# A minibinder at the proline loop of cytochrome c oxidase subunit II

A proline, set in a loop between two cysteines, marks the binding site on the target, cytochrome c oxidase subunit II from Paenibacillus. All structures and binding effects described here come from computation, and none has been measured.

The target sequence is: MKKRMFSLIAGALLLILAACTRESGQANNEEANKPVPEAETQLVVKAVNYEFDQKVYHLKAGVPVQITLDNEDGNHGLRIPELGVKLDQAQPSTVITPDKAGEYEMSCSIPCGPGHKAMKAQVIVE

The 66-residue binder starts as: PYYFRHYFPFPGASPEFFAGADRYFDRHPRLKRRFMRRLERRPPRSEDEFERQYDDFFDDVEREAQ

Predicted structure:
Amino acid sequence: MKKRMFSLIAGALLLILAACTRESGQANNEEANKPVPEAETQLVVKAVNYEFDQKVYHLKAGVPVQITLDNEDGNHGLRIPELGVKLDQAQPSTVITPDKAGEYEMSCSIPCGPGHKAMKAQVIVE
Amino acid sequence: PYYFRHYFPFPGASPEFFAGADRYFDRHPRLKRRFMRRLERRPPRSEDEFERQYDDFFDDVEREAQ
């Protein structure tokens, strides 16, 4: 009889420790780990007065680039749909590797004011 | 607060999508009232529908200023 009471107490303590270990091993990199290639170059796009700071941006095909939206005034967004880019205040940066040479349109991704529709730029990949 | 999201909720609406419009119209209450009346007549069902009405609204405002 005494031996059974002994085993029950030990078993309860092990369950607590196992829960901590399980949490540490289960929730880490696999669920939060997205394959994001390391950028070799950087592009900072300023948004001010319903304009992007350049009318034309140049990227190199096959070269990873970190694109960052810098909102200087207002709440603007940035999208380049054909390259899979959509940035805003909640996600102001991303890394892409543009594979196909061509000309792509950049535009504001969120309604930001009277200049929203005309807020565009060109992206040249070559 | 998320003014346009509160009054015109639709599935999949992102808070960040409305942030620019909320910020602009907080500074322009007469235009806010005009745009609100349009949305009330045709409540948007998506971000695309909201954006189309937004663009049409400012096209009209620009035309009136000419």

That proline is the target's P111, and the binder's second and fourth helices lie against its loop. Each variant is made from the best design so far and compared with it, and substitutions carry forward only where stated.

## The second helix and the proline loop

What happens with A21->Y and D55->L? The binder's A21 shares a backbone hydrogen bond with target P111, while D55, in the fourth helix, rests against target K117. The pair is predicted to be very harmful. No reliable bound arrangement emerges, perhaps because tyrosine crowds the backbone contact, though the lost acid could also matter.

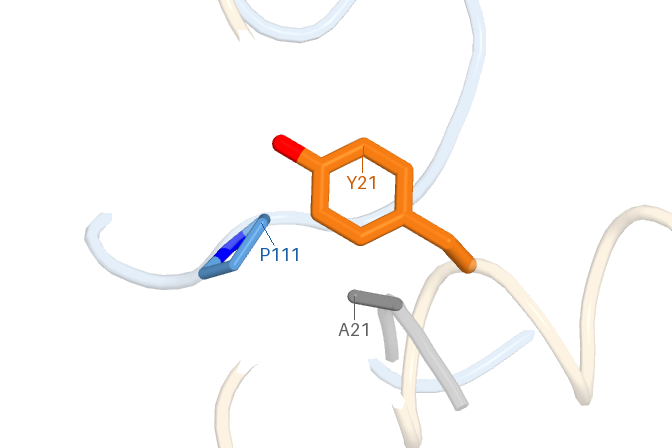
A21->Y beside target P111, with the old side chain gray, the new one orange and target residues blue. The close-ups each come from a single predicted structure, whose polar contacts are dashed; the text counts only contacts that most of the models share.

How do R23->M and Y24->R fare? In the second helix, R23 touches target G74, and Y24 covers target G113 and P114. The variant is a far poorer predicted binder and cannot be placed with confidence. Arginine may be a poor replacement for a ring over this uncharged patch.

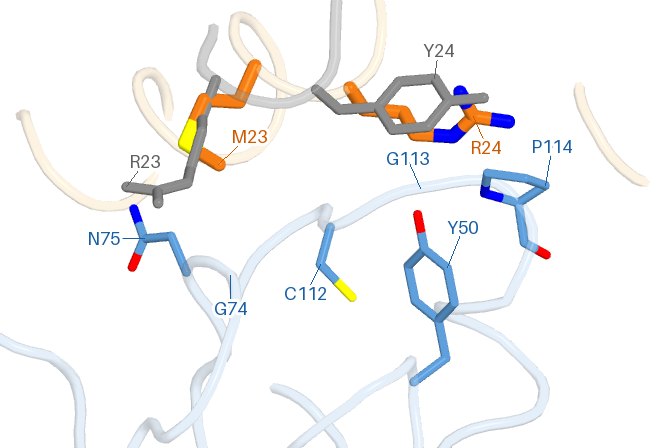
Y24->R and R23->M near target G74, G113 and P114.

What about Y24->L with F58->M? Both original rings lie on target G113 and P114, reaching them from different helices. This variant is inferior by the score, and its position is uncertain. Both replacements are hydrophobic, which suggests that the patch rewards shape as well as greasiness.

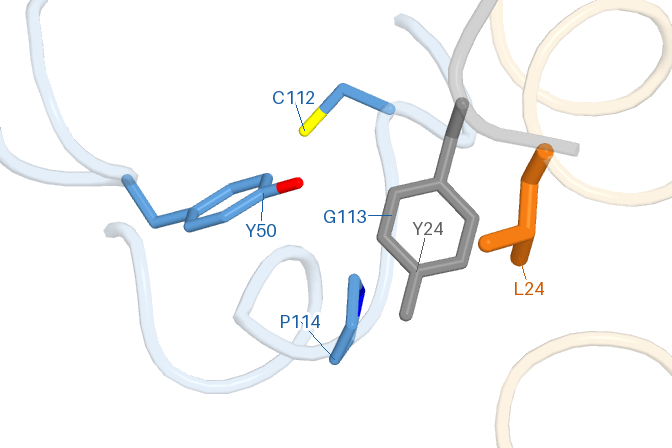
Y24->L near target Y50, C112, G113 and P114.

## The face of the fourth helix

What does F58->W do alone? The binder's phenylalanine sits against target G113 and P114. The substitution is predicted to be helpful and is carried forward. Tryptophan touches the same residues, and its broader ring probably covers more of the proline and the backbone that glycine leaves exposed.

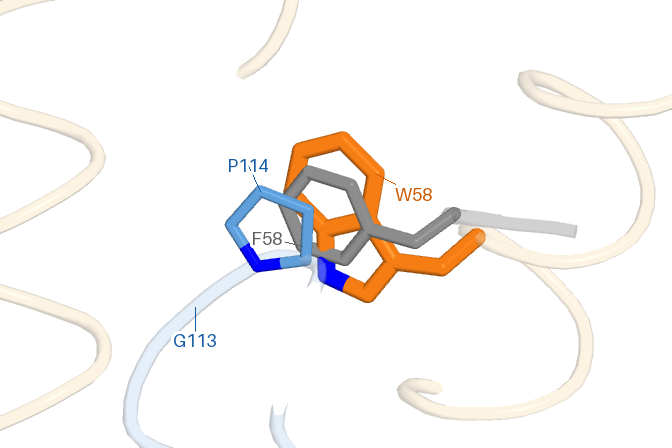
F58->W beside target G113 and P114.

What follows from F50->E and E51->Q? The binder's F50 leans on target P111, while E51 forms a salt bridge with target R79 and a hydrogen bond with H116. The result is far inferior by the score, with no dependable placement. Putting a charge beside the proline and removing one beside the arginine could each contribute.

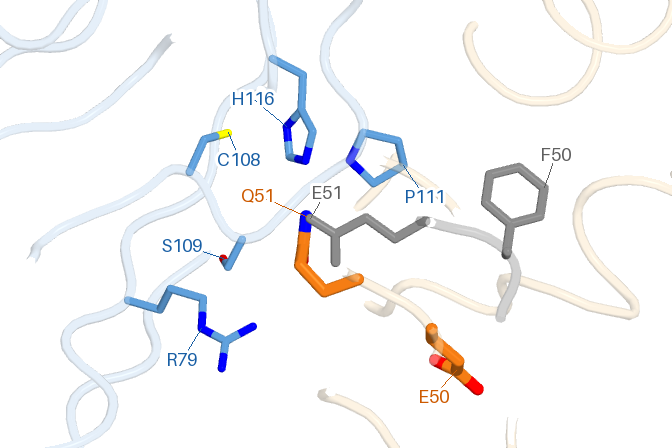
E51->Q and F50->E near target R79, P111 and H116.

How does the design respond to Y54->L and D59->T? The binder's Y54 contacts target P111, G113 and H116 and hydrogen-bonds to the G113 backbone, while D59 pairs with target K117. Together the substitutions are predicted to be very harmful. L54 reaches only P111 and T59 has no lasting contact, so reduced coverage and the missing salt bridge are both plausible causes.

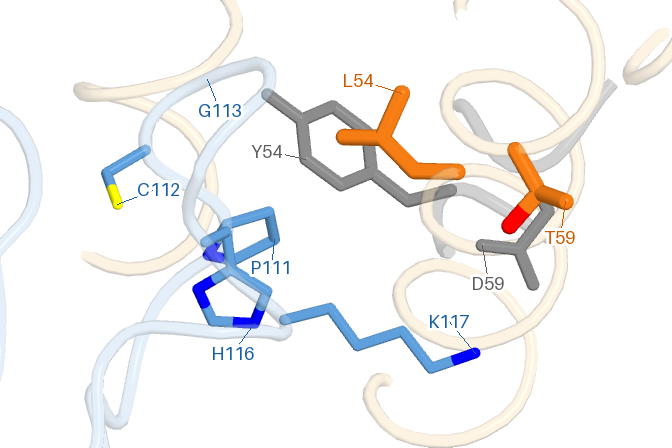
Y54->L and D59->T near target P111, G113, H116 and K117.

## The two helices around the loop

What comes of G20->L with W58->Y? G20, in the second helix, only grazes target N75, I110, P111 and C112, while W58 covers target G113 and P114. This is a much poorer predicted binder. Y58 keeps those partners and L20 gains a backbone hydrogen bond to N75, but the binder loses A21's bond to P111, E16's contact with A90 and Y24's with G113. Leucine may be wedging the second helix away.

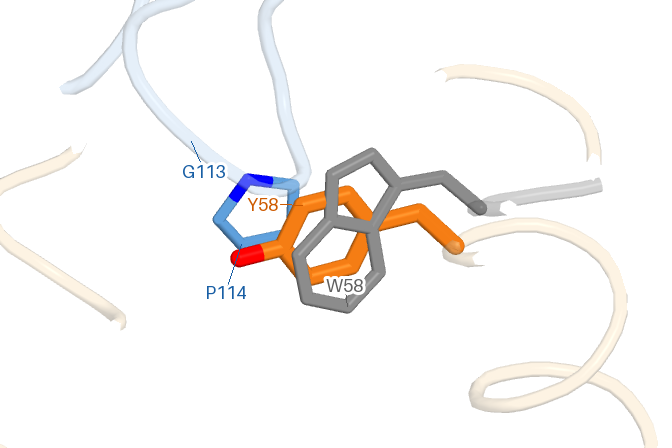
W58->Y beside target G113 and P114.

What if E16->R and G20->R add two arginines? The binder's E16 lies against target D88 and A90, and G20 sits close to the proline loop. By the score the variant is far inferior, and no convincing complex forms. Crowding at position 20 is one possible explanation.

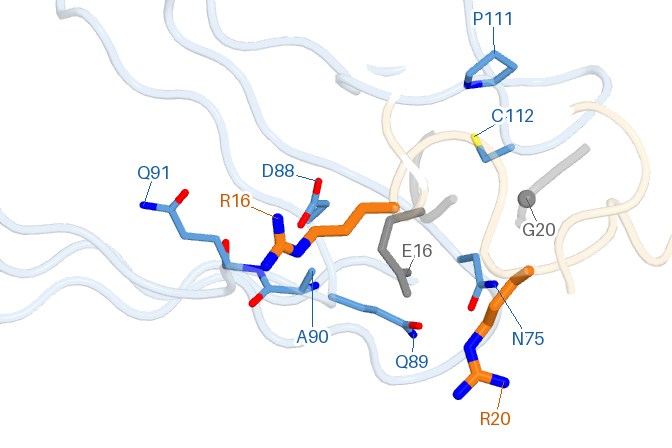
G20->R and E16->R, laid onto the earlier design's pose, near target N75, D88, A90 and P111.

What is the effect of R23->E and Y54->F? In the best design so far, R23 forms a salt bridge with target D73, and Y54 lies across target P111, G113 and H116, hydrogen-bonded to G113. The variant is a better predicted binder, and both substitutions stay. E23 touches and hydrogen-bonds to target N75. F54 gives up the hydrogen bond but keeps the ring contacts and adds target C112, while binder E51 now reaches P111. The ring may settle better without its hydroxyl, although either substitution could account for the gain.

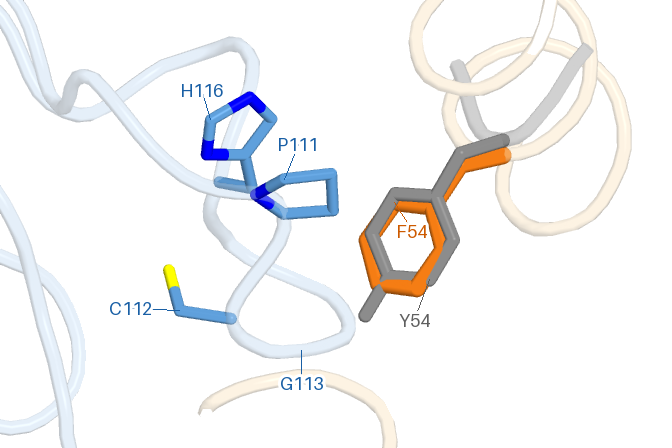
Y54->F among target P111, C112, G113 and H116.

How does G20->E do by itself? The binder's glycine brushes target N75, I110, P111 and C112. The substitution is predicted to be harmful. Glutamate presses against N75, I110 and C112, but binder Y24 loses G113 and E51 loses P111. The new contacts seem to come at the expense of the surrounding fit.

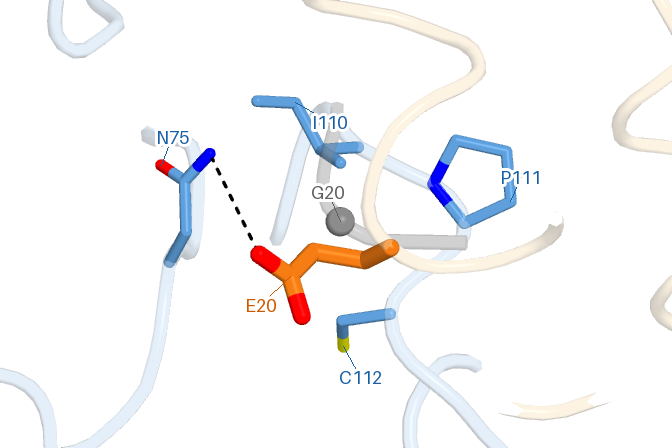
G20->E beside target N75, I110, P111 and C112.

What do A21->F and F54->Y produce? The binder's A21 holds the backbone bond to target P111, and F54 spans P111, C112, G113 and H116. They give a poorer predicted binder. F21 keeps its bond and Y54 regains the one to G113, but its C112 contact disappears, as does binder E51's with P111. The added hydrogen bond may not repay the looser packing.

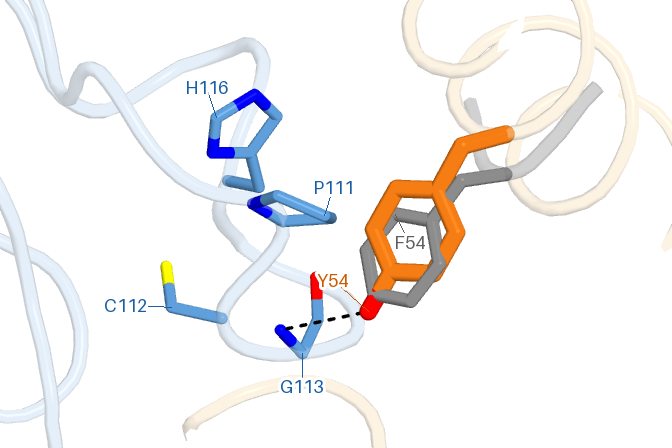
F54->Y among target P111, C112, G113 and H116.

And G20->N with F50->P? The binder's G20 skims the loop, and its F50 rests on target P111. The combination is predicted to be highly harmful, leaving the bound position unresolved. Proline removes a ring and may distort the fourth helix, while asparagine may crowd the loop.

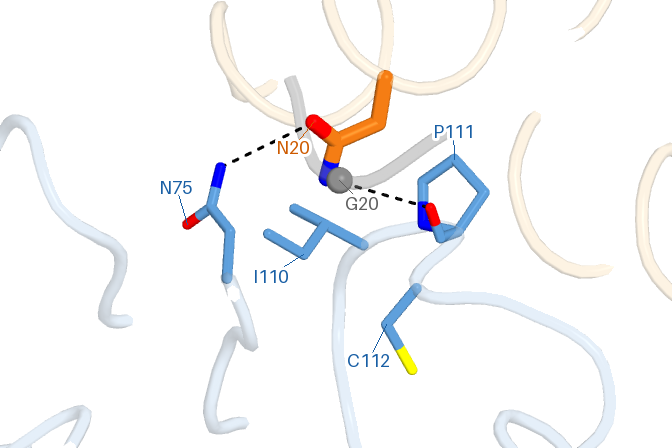
G20->N near target N75, I110, P111 and C112.

## The salt bridges and the aromatic cluster

What changes with E47->Y and E51->Q? These fourth-helix glutamates pair with target K86 and R79, respectively. The variant is greatly inferior by the score. Y47 finds no stable partner and Q51 only grazes target H116, so the loss of both salt bridges is the likely cause.

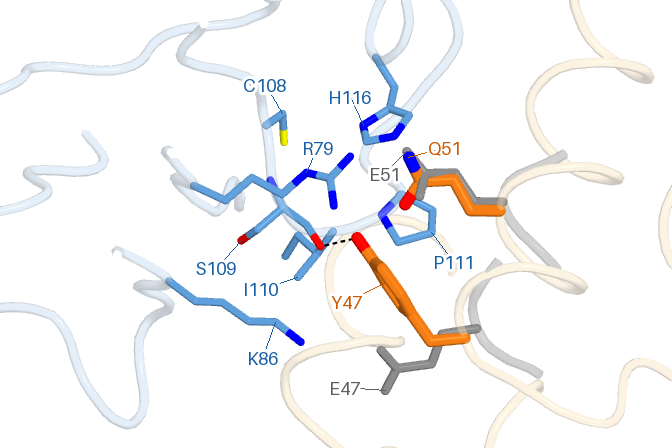
E51->Q and E47->Y near target R79, K86 and H116.

How do F17->V and F54->I affect the design? Both binder rings touch target P111, and F54 extends to C112, G113 and H116. A far poorer predicted binder results. V17 scarcely reaches P111, and I54 touches nothing else. Contacts appear elsewhere, including a hydrogen bond from binder W58 to G113, but binder F50 leaves P111 and the salt bridges to target K86 and R79 break. The smaller, branched side chains may let the binder shift.

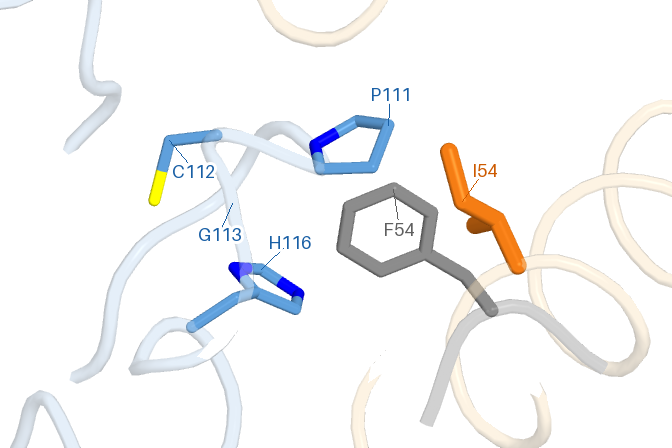
F54->I near target P111, C112, G113 and H116.

What if F54->Y and W58->F restore two starting residues? The binder's F54 covers target P111 through G113 and H116, and W58 covers G113 and P114. This is predicted to be very harmful. Y54 trades C112 for the G113 hydrogen bond, F58 keeps the same partners, and binder E51 loses P111. The smaller ring at 58 probably contributes, given the earlier result for F58->W alone.

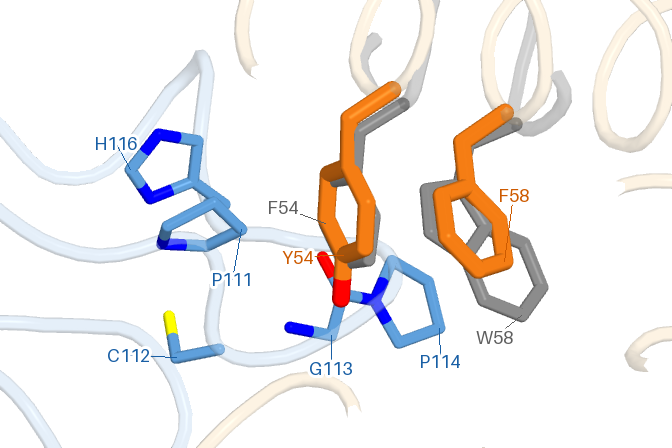
F54->Y and W58->F near target P111, G113, P114 and H116.

Where do A21->M and F54->L lead? The binder's A21 meets target P111 through its backbone, while F54 stretches from P111 to H116. The variant is inferior by the score. M21 keeps the bond and adds packing against P111, C112 and G113, but L54 retains only P111. Salt bridges form to target D73 and K117, while those to K86 and R79 vanish along with the hydrogen bond to H116. Methionine may partly compensate for the missing ring.

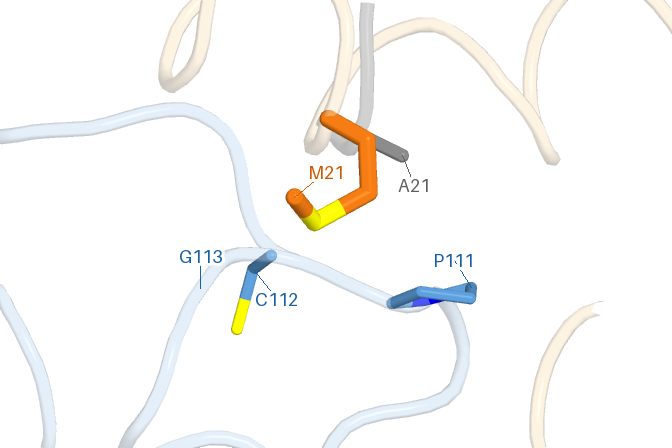
A21->M beside target P111, C112 and G113.

What results from F17->I and Y24->M? In the second helix, F17 touches target P111 and Y24 touches G113 and P114. The pair is predicted to be strongly harmful. Both replacements keep those partners, and binder F54 loses target H116. The contacts hardly explain so large a drop, though flat rings may fit more closely.

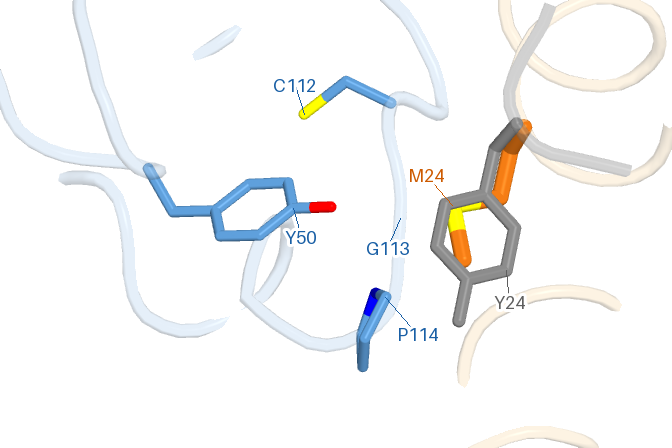
Y24->M near target Y50, C112, G113 and P114.

## The outer helices and the rim

What about R5->Y and K32->R? These residues, in the binder's first and third helices, have no persistent contact with the target. The variant is superior by the score, and both substitutions are kept. Neither new residue makes a steady contact either, so the interface does not explain the gain.

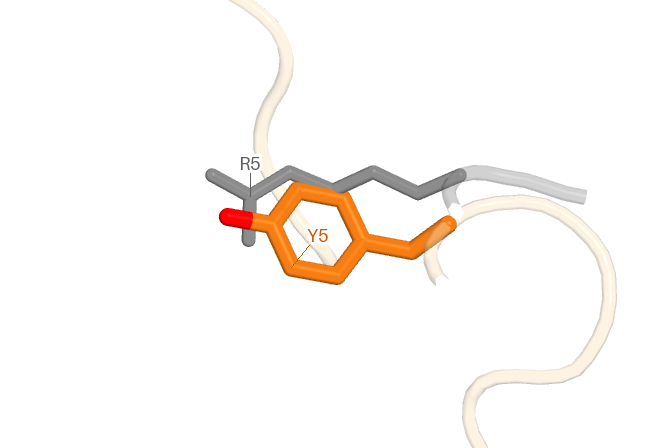
R5->Y, with no target residue close enough to draw.

How do E16->Q and E47->D compare? The binder's E16 touches target D88 and A90, and E47 pairs with target K86. They make a poorer predicted binder. Q16 keeps only A90 and D47 has no lasting partner, although binder F17 gains target I110. Aspartate keeps the charge but may be too short to reach the lysine.

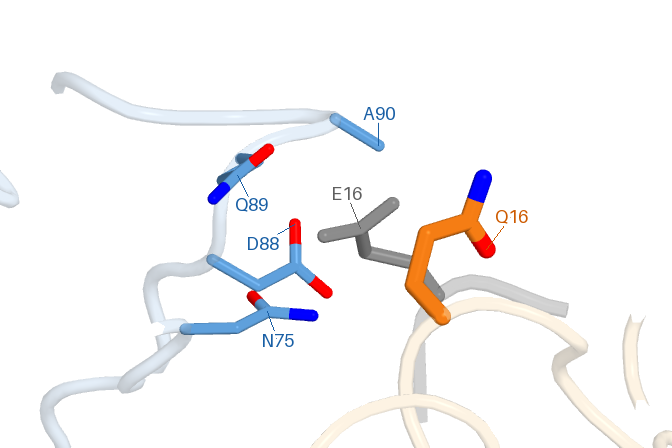
E16->Q near target N75, D88, Q89 and A90.

## The whole interface

The best design overall carries R5->Y, R23->E, K32->R, Y54->F and F58->W. It is a far better predicted binder than the start, and its interface is modelled with confidence.

Its sequence is: PYYFYHYFPFPGASPEFFAGADEYFDRHPRLRRRFMRRLERRPPRSEDEFERQFDDFWDDVEREAQ

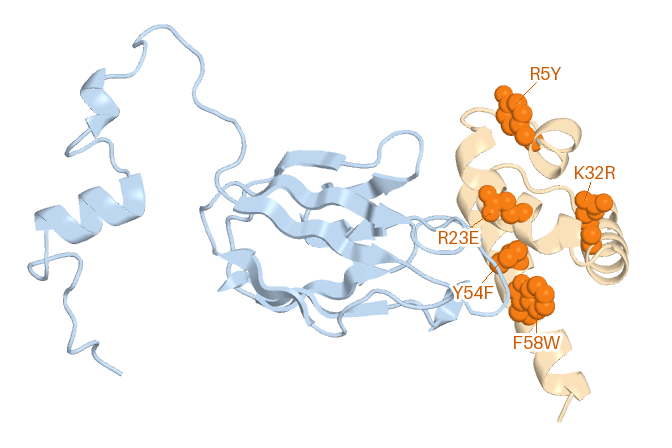
The final complex, with the target pale blue, the binder pale orange and side chains that differ from the start as orange spheres.

The predictions favor aromatic rings around the target's proline loop: binder F17 and F50 on P111, F54 across P111, C112, G113 and H116, and Y24 and W58 over G113 and P114. Tryptophan at 58 is the only gain shown in isolation. Phenylalanine appears preferable to tyrosine at 54, though that comparison always involves a second substitution.

Where the second helix approaches the loop, the predictions favor small residues: glycine at 20, and alanine at 21, whose backbone bonds to target P111. Around the rim they favor acids that reach the target's basic residues, with E47 facing K86, E51 facing R79 and H116, and D55 and D59 beside K117. Binder E16 adds contact with target D88 and A90.

The changes to avoid, judging mostly from paired substitutions, are replacing the rings with aliphatic or charged side chains, enlarging positions 20 and 21, putting proline at 50, and neutralizing or shortening the salt-bridging glutamates.